# A minibinder against an Ecp2 effector domain protein

Target, an Ecp2 effector protein domain-containing protein from Nectriaceae: MFKTILMALLATQGLCNATGSMRQARVLGRESPPQIDHFGWQAFTEYTGIDAKQYIESPAQGLPESFSCTKGEGPERLDCPAAISAWEGQVEDDHIHVNAGQCISATDGECRTVLCAPLGHLRIHIEEIIGRMWNPLSMRCVLGGYGGILQSEDSAFVIEMGRPL

Starting binder, 78 residues in three helices: MSRLEEYVEYMFEFYAKLGIEKGYRKLRKELEEALEHVENGEIPNEEKKNDPEAREKMKKAYKEVIEELDKVYEEETQ

Backbone model:
Amino acid sequence: MFKTILMALLATQGLCNATGSMRQARVLGRESPPQIDHFGWQAFTEYTGIDAKQYIESPAQGLPESFSCTKGEGPERLDCPAAISAWEGQVEDDHIHVNAGQCISATDGECRTVLCAPLGHLRIHIEEIIGRMWNPLSMRCVLGGYGGILQSEDSAFVIEMGRPL
Amino acid sequence: MSRLEEYVEYMFEFYAKLGIEKGYRKLRKELEEALEHVENGEIPNEEKKNDPEAREKMKKAYKEVIEELDKVYEEETQ
Repeated sequence: MFKTILMALLATQGLCNATGSMRQARVLGRESPPQIDHFGWQAFTEYTGIDAKQYIESPAQGLPESFSCTKGEGPERLDCPAAISAWEGQVEDDHIHVNAGQCISATDGECRTVLCAPLGHLRIHIEEIIGRMWNPLSMRCVLGGYGGILQSEDSAFVIEMGRPL
Repeated sequence: MSRLEEYVEYMFEFYAKLGIEKGYRKLRKELEEALEHVENGEIPNEEKKNDPEAREKMKKAYKEVIEELDKVYEEETQ
């Protein structure tokens, strides 16, 4: 009954912090915390091949949320849970903030999760990000051995799951 | 604990915020829907869309995850 799920939920709340945030990473079964990096939207478009001019000259309007799986080898799916949960350490008042034109990545092992704000400052509830990393990106792409990219409605944000660069 | 069990427990932990029973049913339904897409040849990757070996590998991955989820849920509710 008290398998890892219930104990992990209890372990991630209100733990006494002998070593600070490492306890959260240890509950997830990782010995070291995921690496958090910040970088520009332009760099994201360069390595993904997304046409940056399209976002500026013809911004998405009324377009529904969409996703696609990327070519090539995807992330190591079994490294992805820690890379997904790492976003819990990046919140302020349960929201993630990304400056206009910036991206944040979280990397654990051979899984890298990315959130970008291409058009303007983003303030978004963490569950909106983590949820999309599980479905559709993990369910439809990563489990099949691919990376994935999700573009939100109106291109307010972009999420990627892939291998580290 | 196996890495597959760990993977499934992380995924289920997110869904279980809805409640253990609701989270399980929602997650299992979404995995079954994803598996159905693969079985119907609806793979969202242009390169492997018509690759039988890739399709079988994907089917296996979904089935393994669903089976592990059922085990995790059964242990959680015992």

The site was largely helical, with nonpolar target residues Leu78, Pro81, Trp134, Met139 and Leu143 among charged ones such as Asp79, Glu127 and Arg140, and Tyr146 in a loop. All structures and binding outcomes here were predicted by a model, not measured. Each round mutated the parent, the best design up to that point.

## 1. Phe14Tyr + Leu27Arg

Checked in silico, Phe14Tyr + Leu27Arg looked like a downgrade. In helix 1, Tyr14 kept the packing against target Ile130, Gly131 and Trp134 and added hydrogen bonds to Glu127 and the Gly131 backbone. In helix 2, Arg27 met target Trp134 and Met139, where leucine had only grazed Met139. Burying polar groups may have cost more than these contacts repaid.

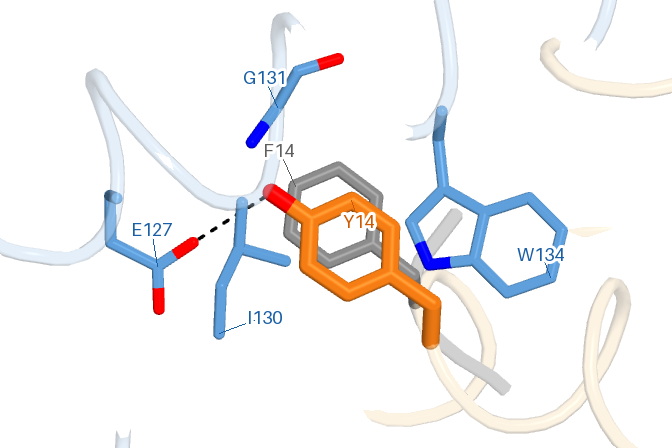
Phe14Tyr, with the old side chain gray, the new one orange, and target Glu127, Ile130, Gly131 and Trp134 blue. In every panel, a dashed line is a polar contact in that particular model; the description keeps to bonds found in a majority of the models.

## 2. Tyr15Lys + Lys17Arg

Tyr15Lys + Lys17Arg lowered predicted affinity. In helix 1, Lys15 lost the ring's contact with target Met139. Arg17 preserved the salt bridge to target Glu127 but approached the like-charged Arg23. Either lost packing or repulsion could have been responsible.

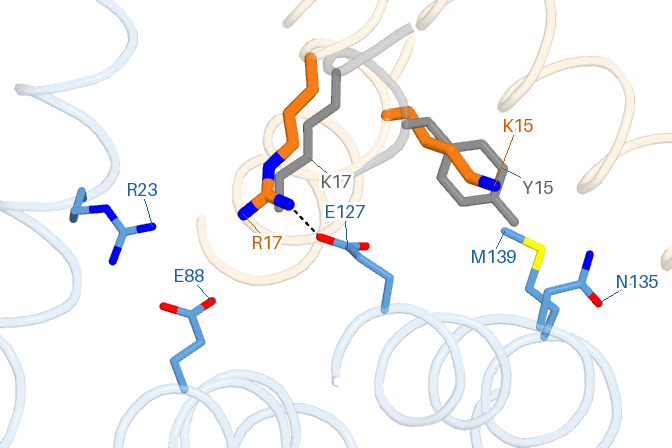
Tyr15Lys + Lys17Arg with target Arg23, Glu127 and Met139.

## 3. Arg3Tyr + Phe14Met

With Arg3Tyr + Phe14Met applied, predicted binding was greatly reduced. In helix 1, Tyr3 still touched target Leu78 but lacked arginine's hydrogen bond to that backbone and its salt bridge to Asp79. Met14 lost its hold on the patch around target Trp134, and the binder shifted. Two anchors had apparently gone at once.

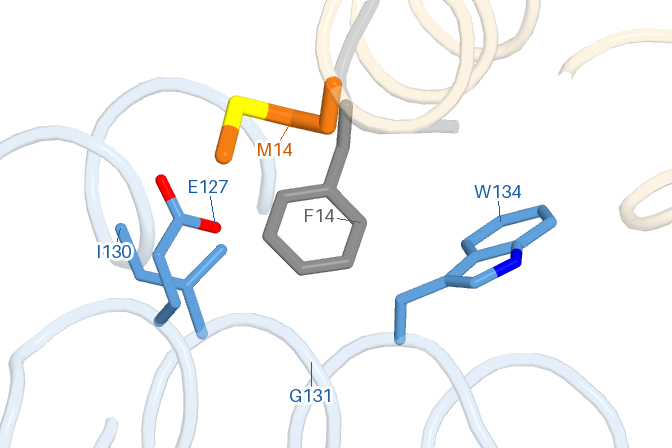
Phe14Met with target Ile130, Gly131 and Trp134.

## 4. Glu9Asn

Following Glu9Asn, the modelled complex showed essentially unchanged binding, and the parent stayed. Glu9 in helix 1 had only brushed target Lys3 and Ile5, and asparagine made no lasting contact, so little seemed at stake.

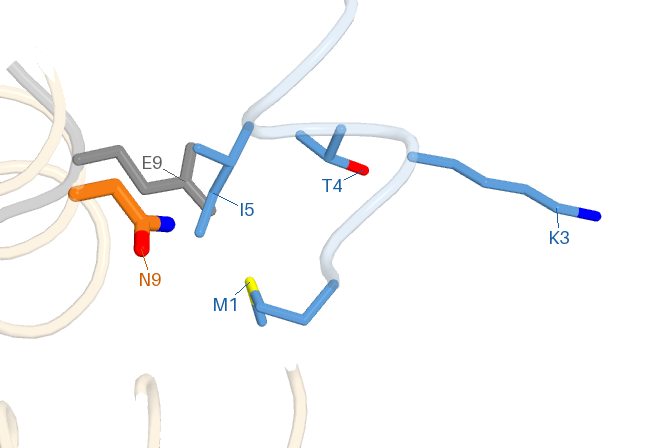
Glu9Asn with target Lys3 and Ile5.

## 5. Phe12Tyr + Glu42Arg

In silico, Phe12Tyr + Glu42Arg looked like a step down. Tyr12 in helix 1 lost phenylalanine's packing against target Ile5. In the binder's loop, Arg42 gave up a faint contact with target Arg140, whose charge presumably suited glutamate better.

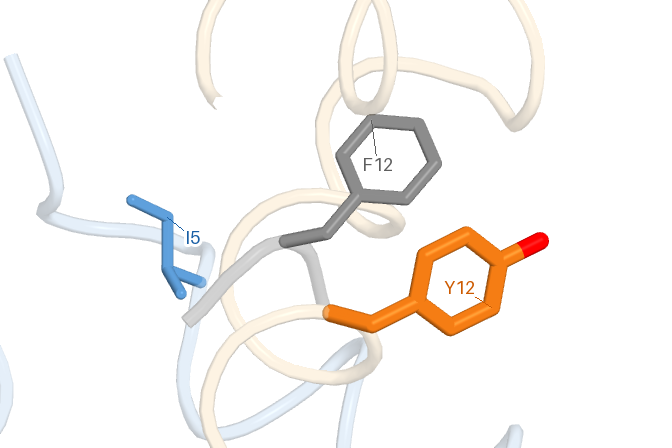
Phe12Tyr with target Ile5.

## 6. Phe14Leu + Asn45Asp

Phe14Leu + Asn45Asp lowered computed affinity. Leu14 did not retain the ring's contacts with target Ile130, Gly131 and Trp134. Loop residue Asp45 lost a hydrogen bond to the target Thr70 backbone and packing against Tyr146, merely grazing Lys71. The binder moved, and either loss could have mattered.

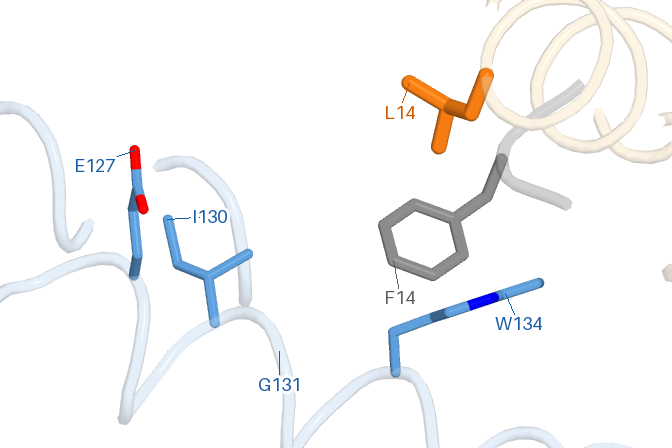
Phe14Leu with target Ile130, Gly131 and Trp134.

## 7. Tyr7Gln + Glu76Phe

With Tyr7Gln + Glu76Phe applied, binding was predicted to weaken. Tyr7 in helix 1 had lain against target Arg77, Leu78, Pro81, Trp134 and Leu143. Glutamine hydrogen-bonded to Arg77 and touched Leu78 but left the rest, probably a poor exchange. In helix 3, position 76 traded target Met1 for Leu6.

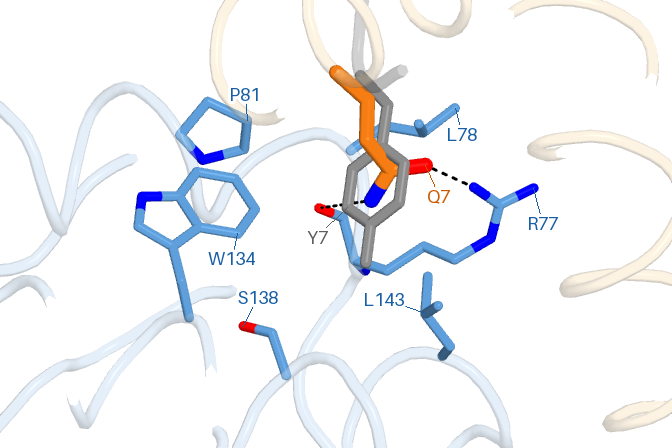
Tyr7Gln with target Arg77, Leu78, Pro81, Trp134 and Leu143.

## 8. Glu9Gln + Tyr10Met

Following Glu9Gln + Tyr10Met, modelled binding was about the same, and neither mutation was kept. Gln9 made no stable contact, while its helix 1 neighbour Met10 held target Pro81 but released Trp134. The ring at position 10 appeared dispensable.

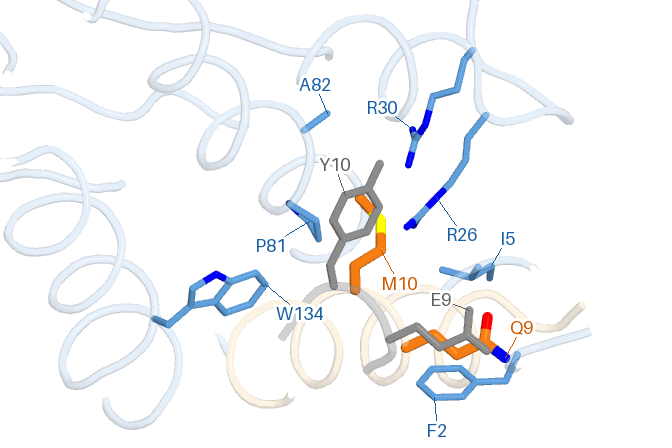
Glu9Gln + Tyr10Met with target Ile5, Pro81 and Trp134.

## 9. Tyr7Phe

Checked in silico, Tyr7Phe looked like a wash, and the parent stayed. Phenylalanine reproduced tyrosine's packing, including that against target Pro81, Trp134 and Leu143, suggesting that the ring mattered more than the hydroxyl.

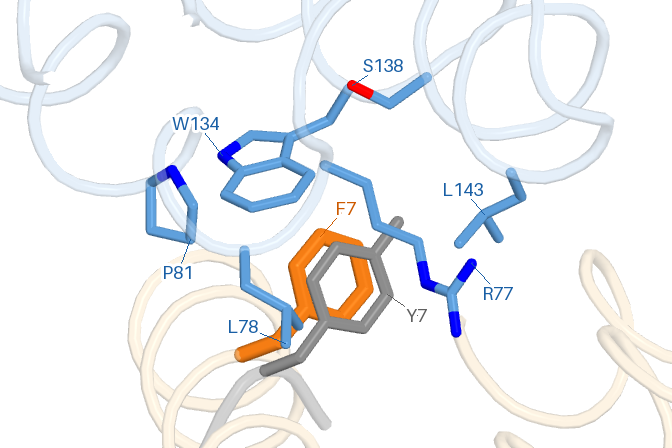
Tyr7Phe with target Arg77, Leu78, Pro81, Trp134 and Leu143.

## 10. Asn45Lys

Asn45Lys raised predicted affinity and gave a new parent. Lysine kept the loop's hydrogen bond to the target Thr70 backbone and its contact with Tyr146, and also packed against Lys71, perhaps owing to its longer chain. Elsewhere, binder Glu6 gained packing against target Arg26, while binder Pro44 lost its backbone hydrogen bond to target Cys69.

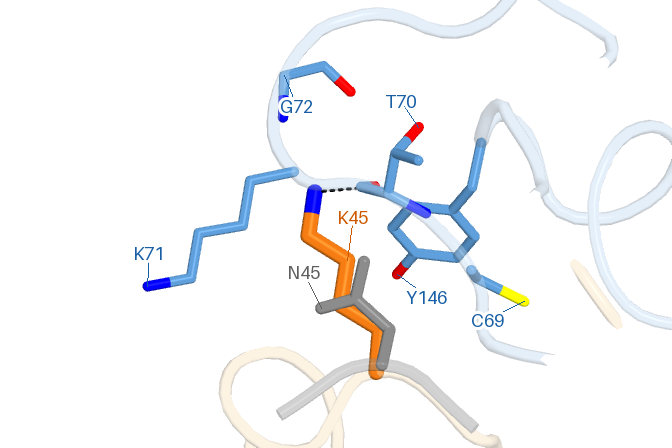
Asn45Lys with target Thr70, Lys71 and Tyr146.

## 11. Glu30Leu + His37Glu

With Glu30Leu + His37Glu applied, predicted binding was roughly maintained, and the pair was not adopted. In helix 2, Leu30 still touched target Met139 but replaced a hydrogen bond to Asn135 with packing. Glu37 added a salt bridge to the existing contact with target Arg140. Gains and losses may have cancelled as the binder shifted.

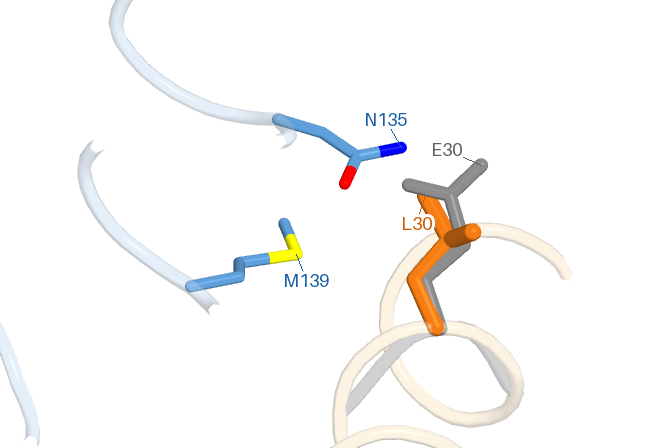
Glu30Leu with target Asn135 and Met139, the old binder overlaid on the new pose.

## 12. Phe14Trp

Following Phe14Trp, the modelled complex showed impaired binding. Tryptophan retained target Glu127, Ile130 and Trp134 but lost Gly131, and the binder moved. The surface over this glycine seemed to fit a phenyl ring better than the bulkier indole.

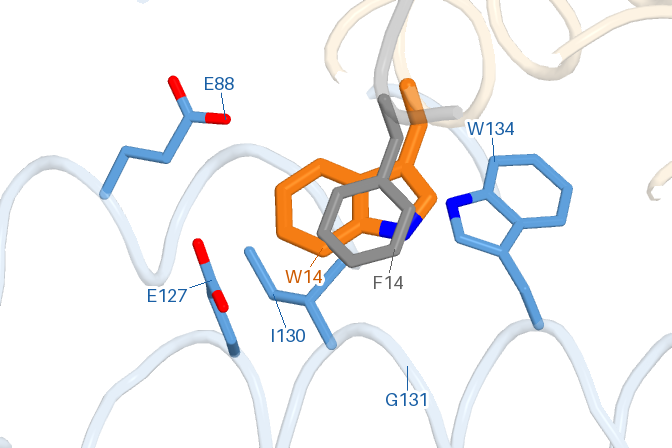
Phe14Trp with target Glu127, Ile130, Gly131 and Trp134.

## 13. Tyr7Asn

In silico, Tyr7Asn looked like a severe downgrade. The variant could not be placed reliably on the target, so its contacts were unknown. A short polar side chain probably could not bridge target Leu78, Trp134 and Leu143 as either aromatic ring had.

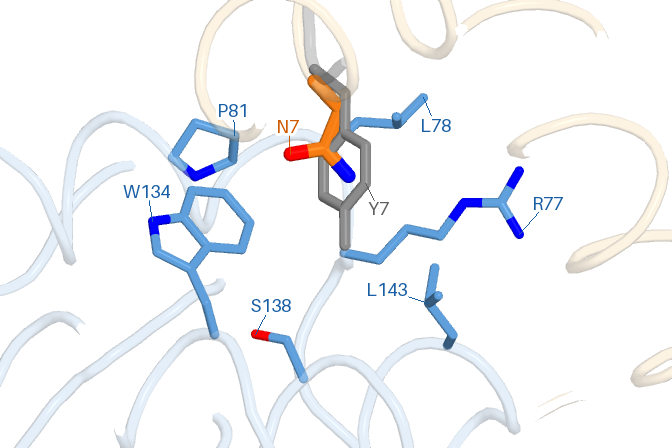
Tyr7Asn overlaid on the parent's pose, with target Leu78, Pro81, Trp134 and Leu143.

## 14. Glu6Ala + Glu76Phe

Glu6Ala + Glu76Phe lowered predicted affinity. Ala6 in helix 1 gave up packing and a salt bridge with target Arg26. Position 76, previously without a stable partner, met target Met7 and Leu10 as the binder shifted. The new nonpolar contacts apparently did not compensate.

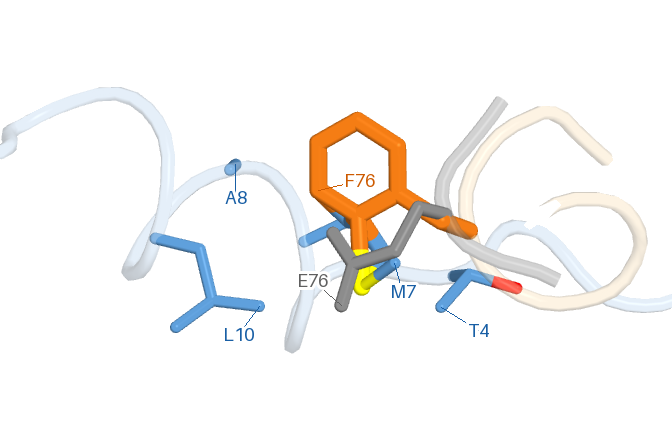
Glu76Phe with target Met7 and Leu10.

## 15. Met58Leu

With Met58Leu applied, computed binding was reduced. Methionine in helix 3 had touched target Gly144 and Tyr146, whereas the shorter, branched leucine reached only Gly144, suggesting that length mattered. Binder Arg3 also lost its polar links to target Leu78 and Asp79.

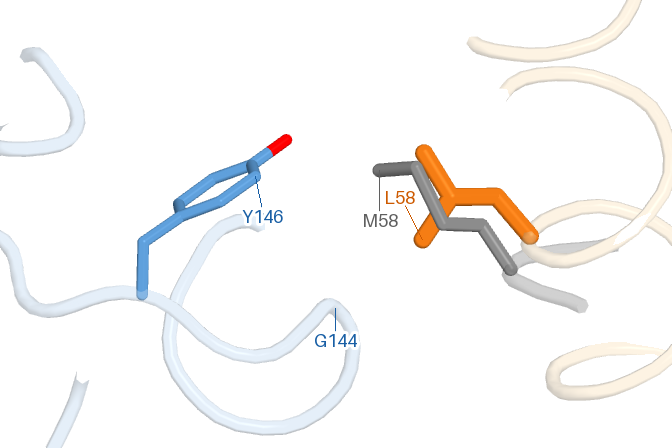
Met58Leu with target Gly144 and Tyr146.

## 16. Met1Asn + Met58Gln

Following Met1Asn + Met58Gln, the modelled complex showed improved binding, and both mutations passed into the parent. Gln58 stayed against target Gly144 and hydrogen-bonded to its backbone and to Tyr146. At the binder's N-terminus, Asn1 lost contact with target Met22. As the binder moved, its Ile43 replaced Lys45 against target Tyr146. Glutamine's methionine-like reach and polar tip offered a plausible explanation, but neither mutation was tested alone.

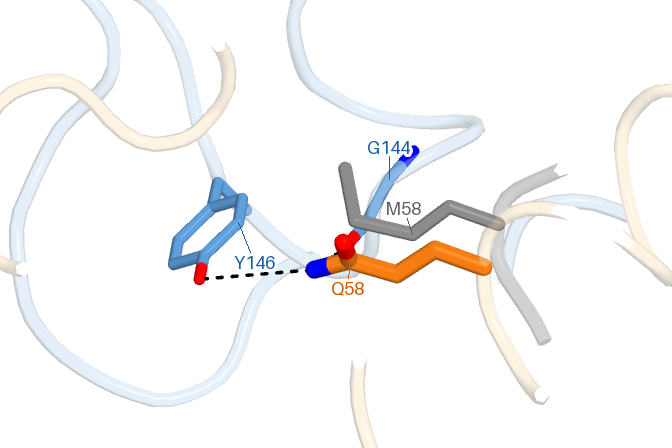
Met58Gln with target Gly144 and Tyr146.

## 17. Tyr10Thr

Checked in silico, Tyr10Thr looked like an upgrade and was carried forward. Threonine kept target Pro81 and Trp134 while releasing Ser85, and binder Glu6 lost a salt bridge to target Arg30. These contacts did not explain the gain, although a smaller side chain may have let the shifted binder settle better.

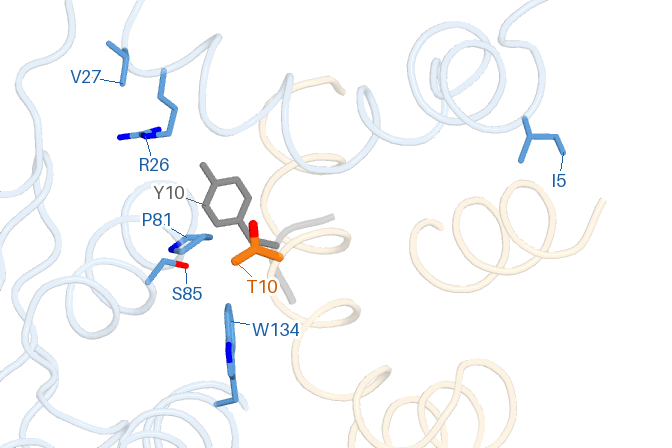
Tyr10Thr with target Pro81, Ser85 and Trp134.

## 18. Ala34Leu

Ala34Leu sharply lowered predicted affinity. Alanine in helix 2 had touched target Met139, and leucine reached Arg140 as well. The binder shifted, and despite new polar contacts elsewhere, its Glu30, His37 and Ile43 lost packing against target Met139, Arg140 and Tyr146, respectively. The added bulk probably disrupted a close fit.

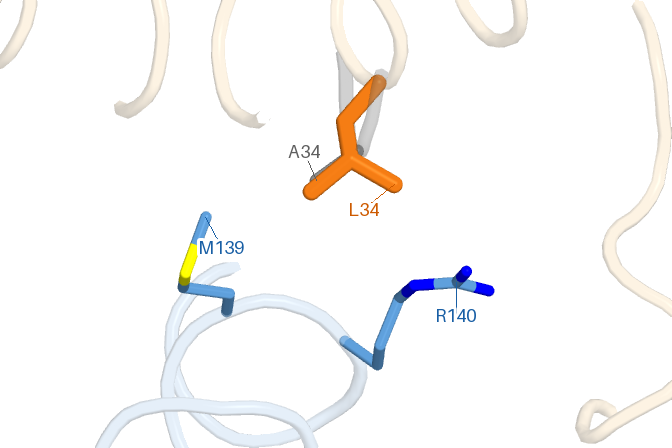
Ala34Leu with target Met139 and Arg140.

## The resulting design

The best design carried Met1Asn + Tyr10Thr + Asn45Lys + Met58Gln. It was predicted to bind far better than the start, with a confidently modelled interface.

Final sequence: NSRLEEYVETMFEFYAKLGIEKGYRKLRKELEEALEHVENGEIPKEEKKNDPEAREKQKKAYKEVIEELDKVYEEETQ

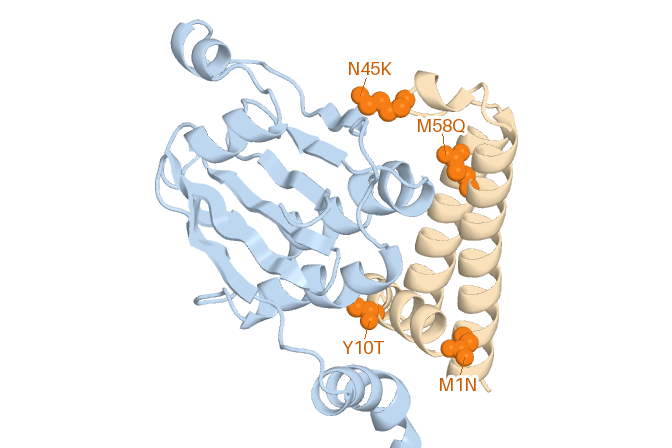
The final complex, with the target pale blue, the binder pale orange and side chains that differ from the start as orange spheres.

## What this target wants

The predictions favored two aromatic anchors on binder helix 1: tyrosine or phenylalanine at position 7, against target Leu78, Pro81, Trp134 and Leu143, and phenylalanine at 14, over target Gly131. Between them, compact threonine was preferred at 10. Binder Arg3 and Lys17 flanked these anchors with salt bridges to target Asp79 and Glu127.

Around target Met139, the favored design kept binder Tyr15, Leu31, Tyr62 and a small Ala34. Near target Gly144 and Tyr146, the predictions favored long polar binder side chains: lysine at 45 and, with less certain credit, glutamine at 58.

They disfavored short polar residues at binder position 7, tryptophan at 14, and leucine at 34 or 58. Every paired mutation that replaced Phe14 also fared worse, even when it added hydrogen bonds.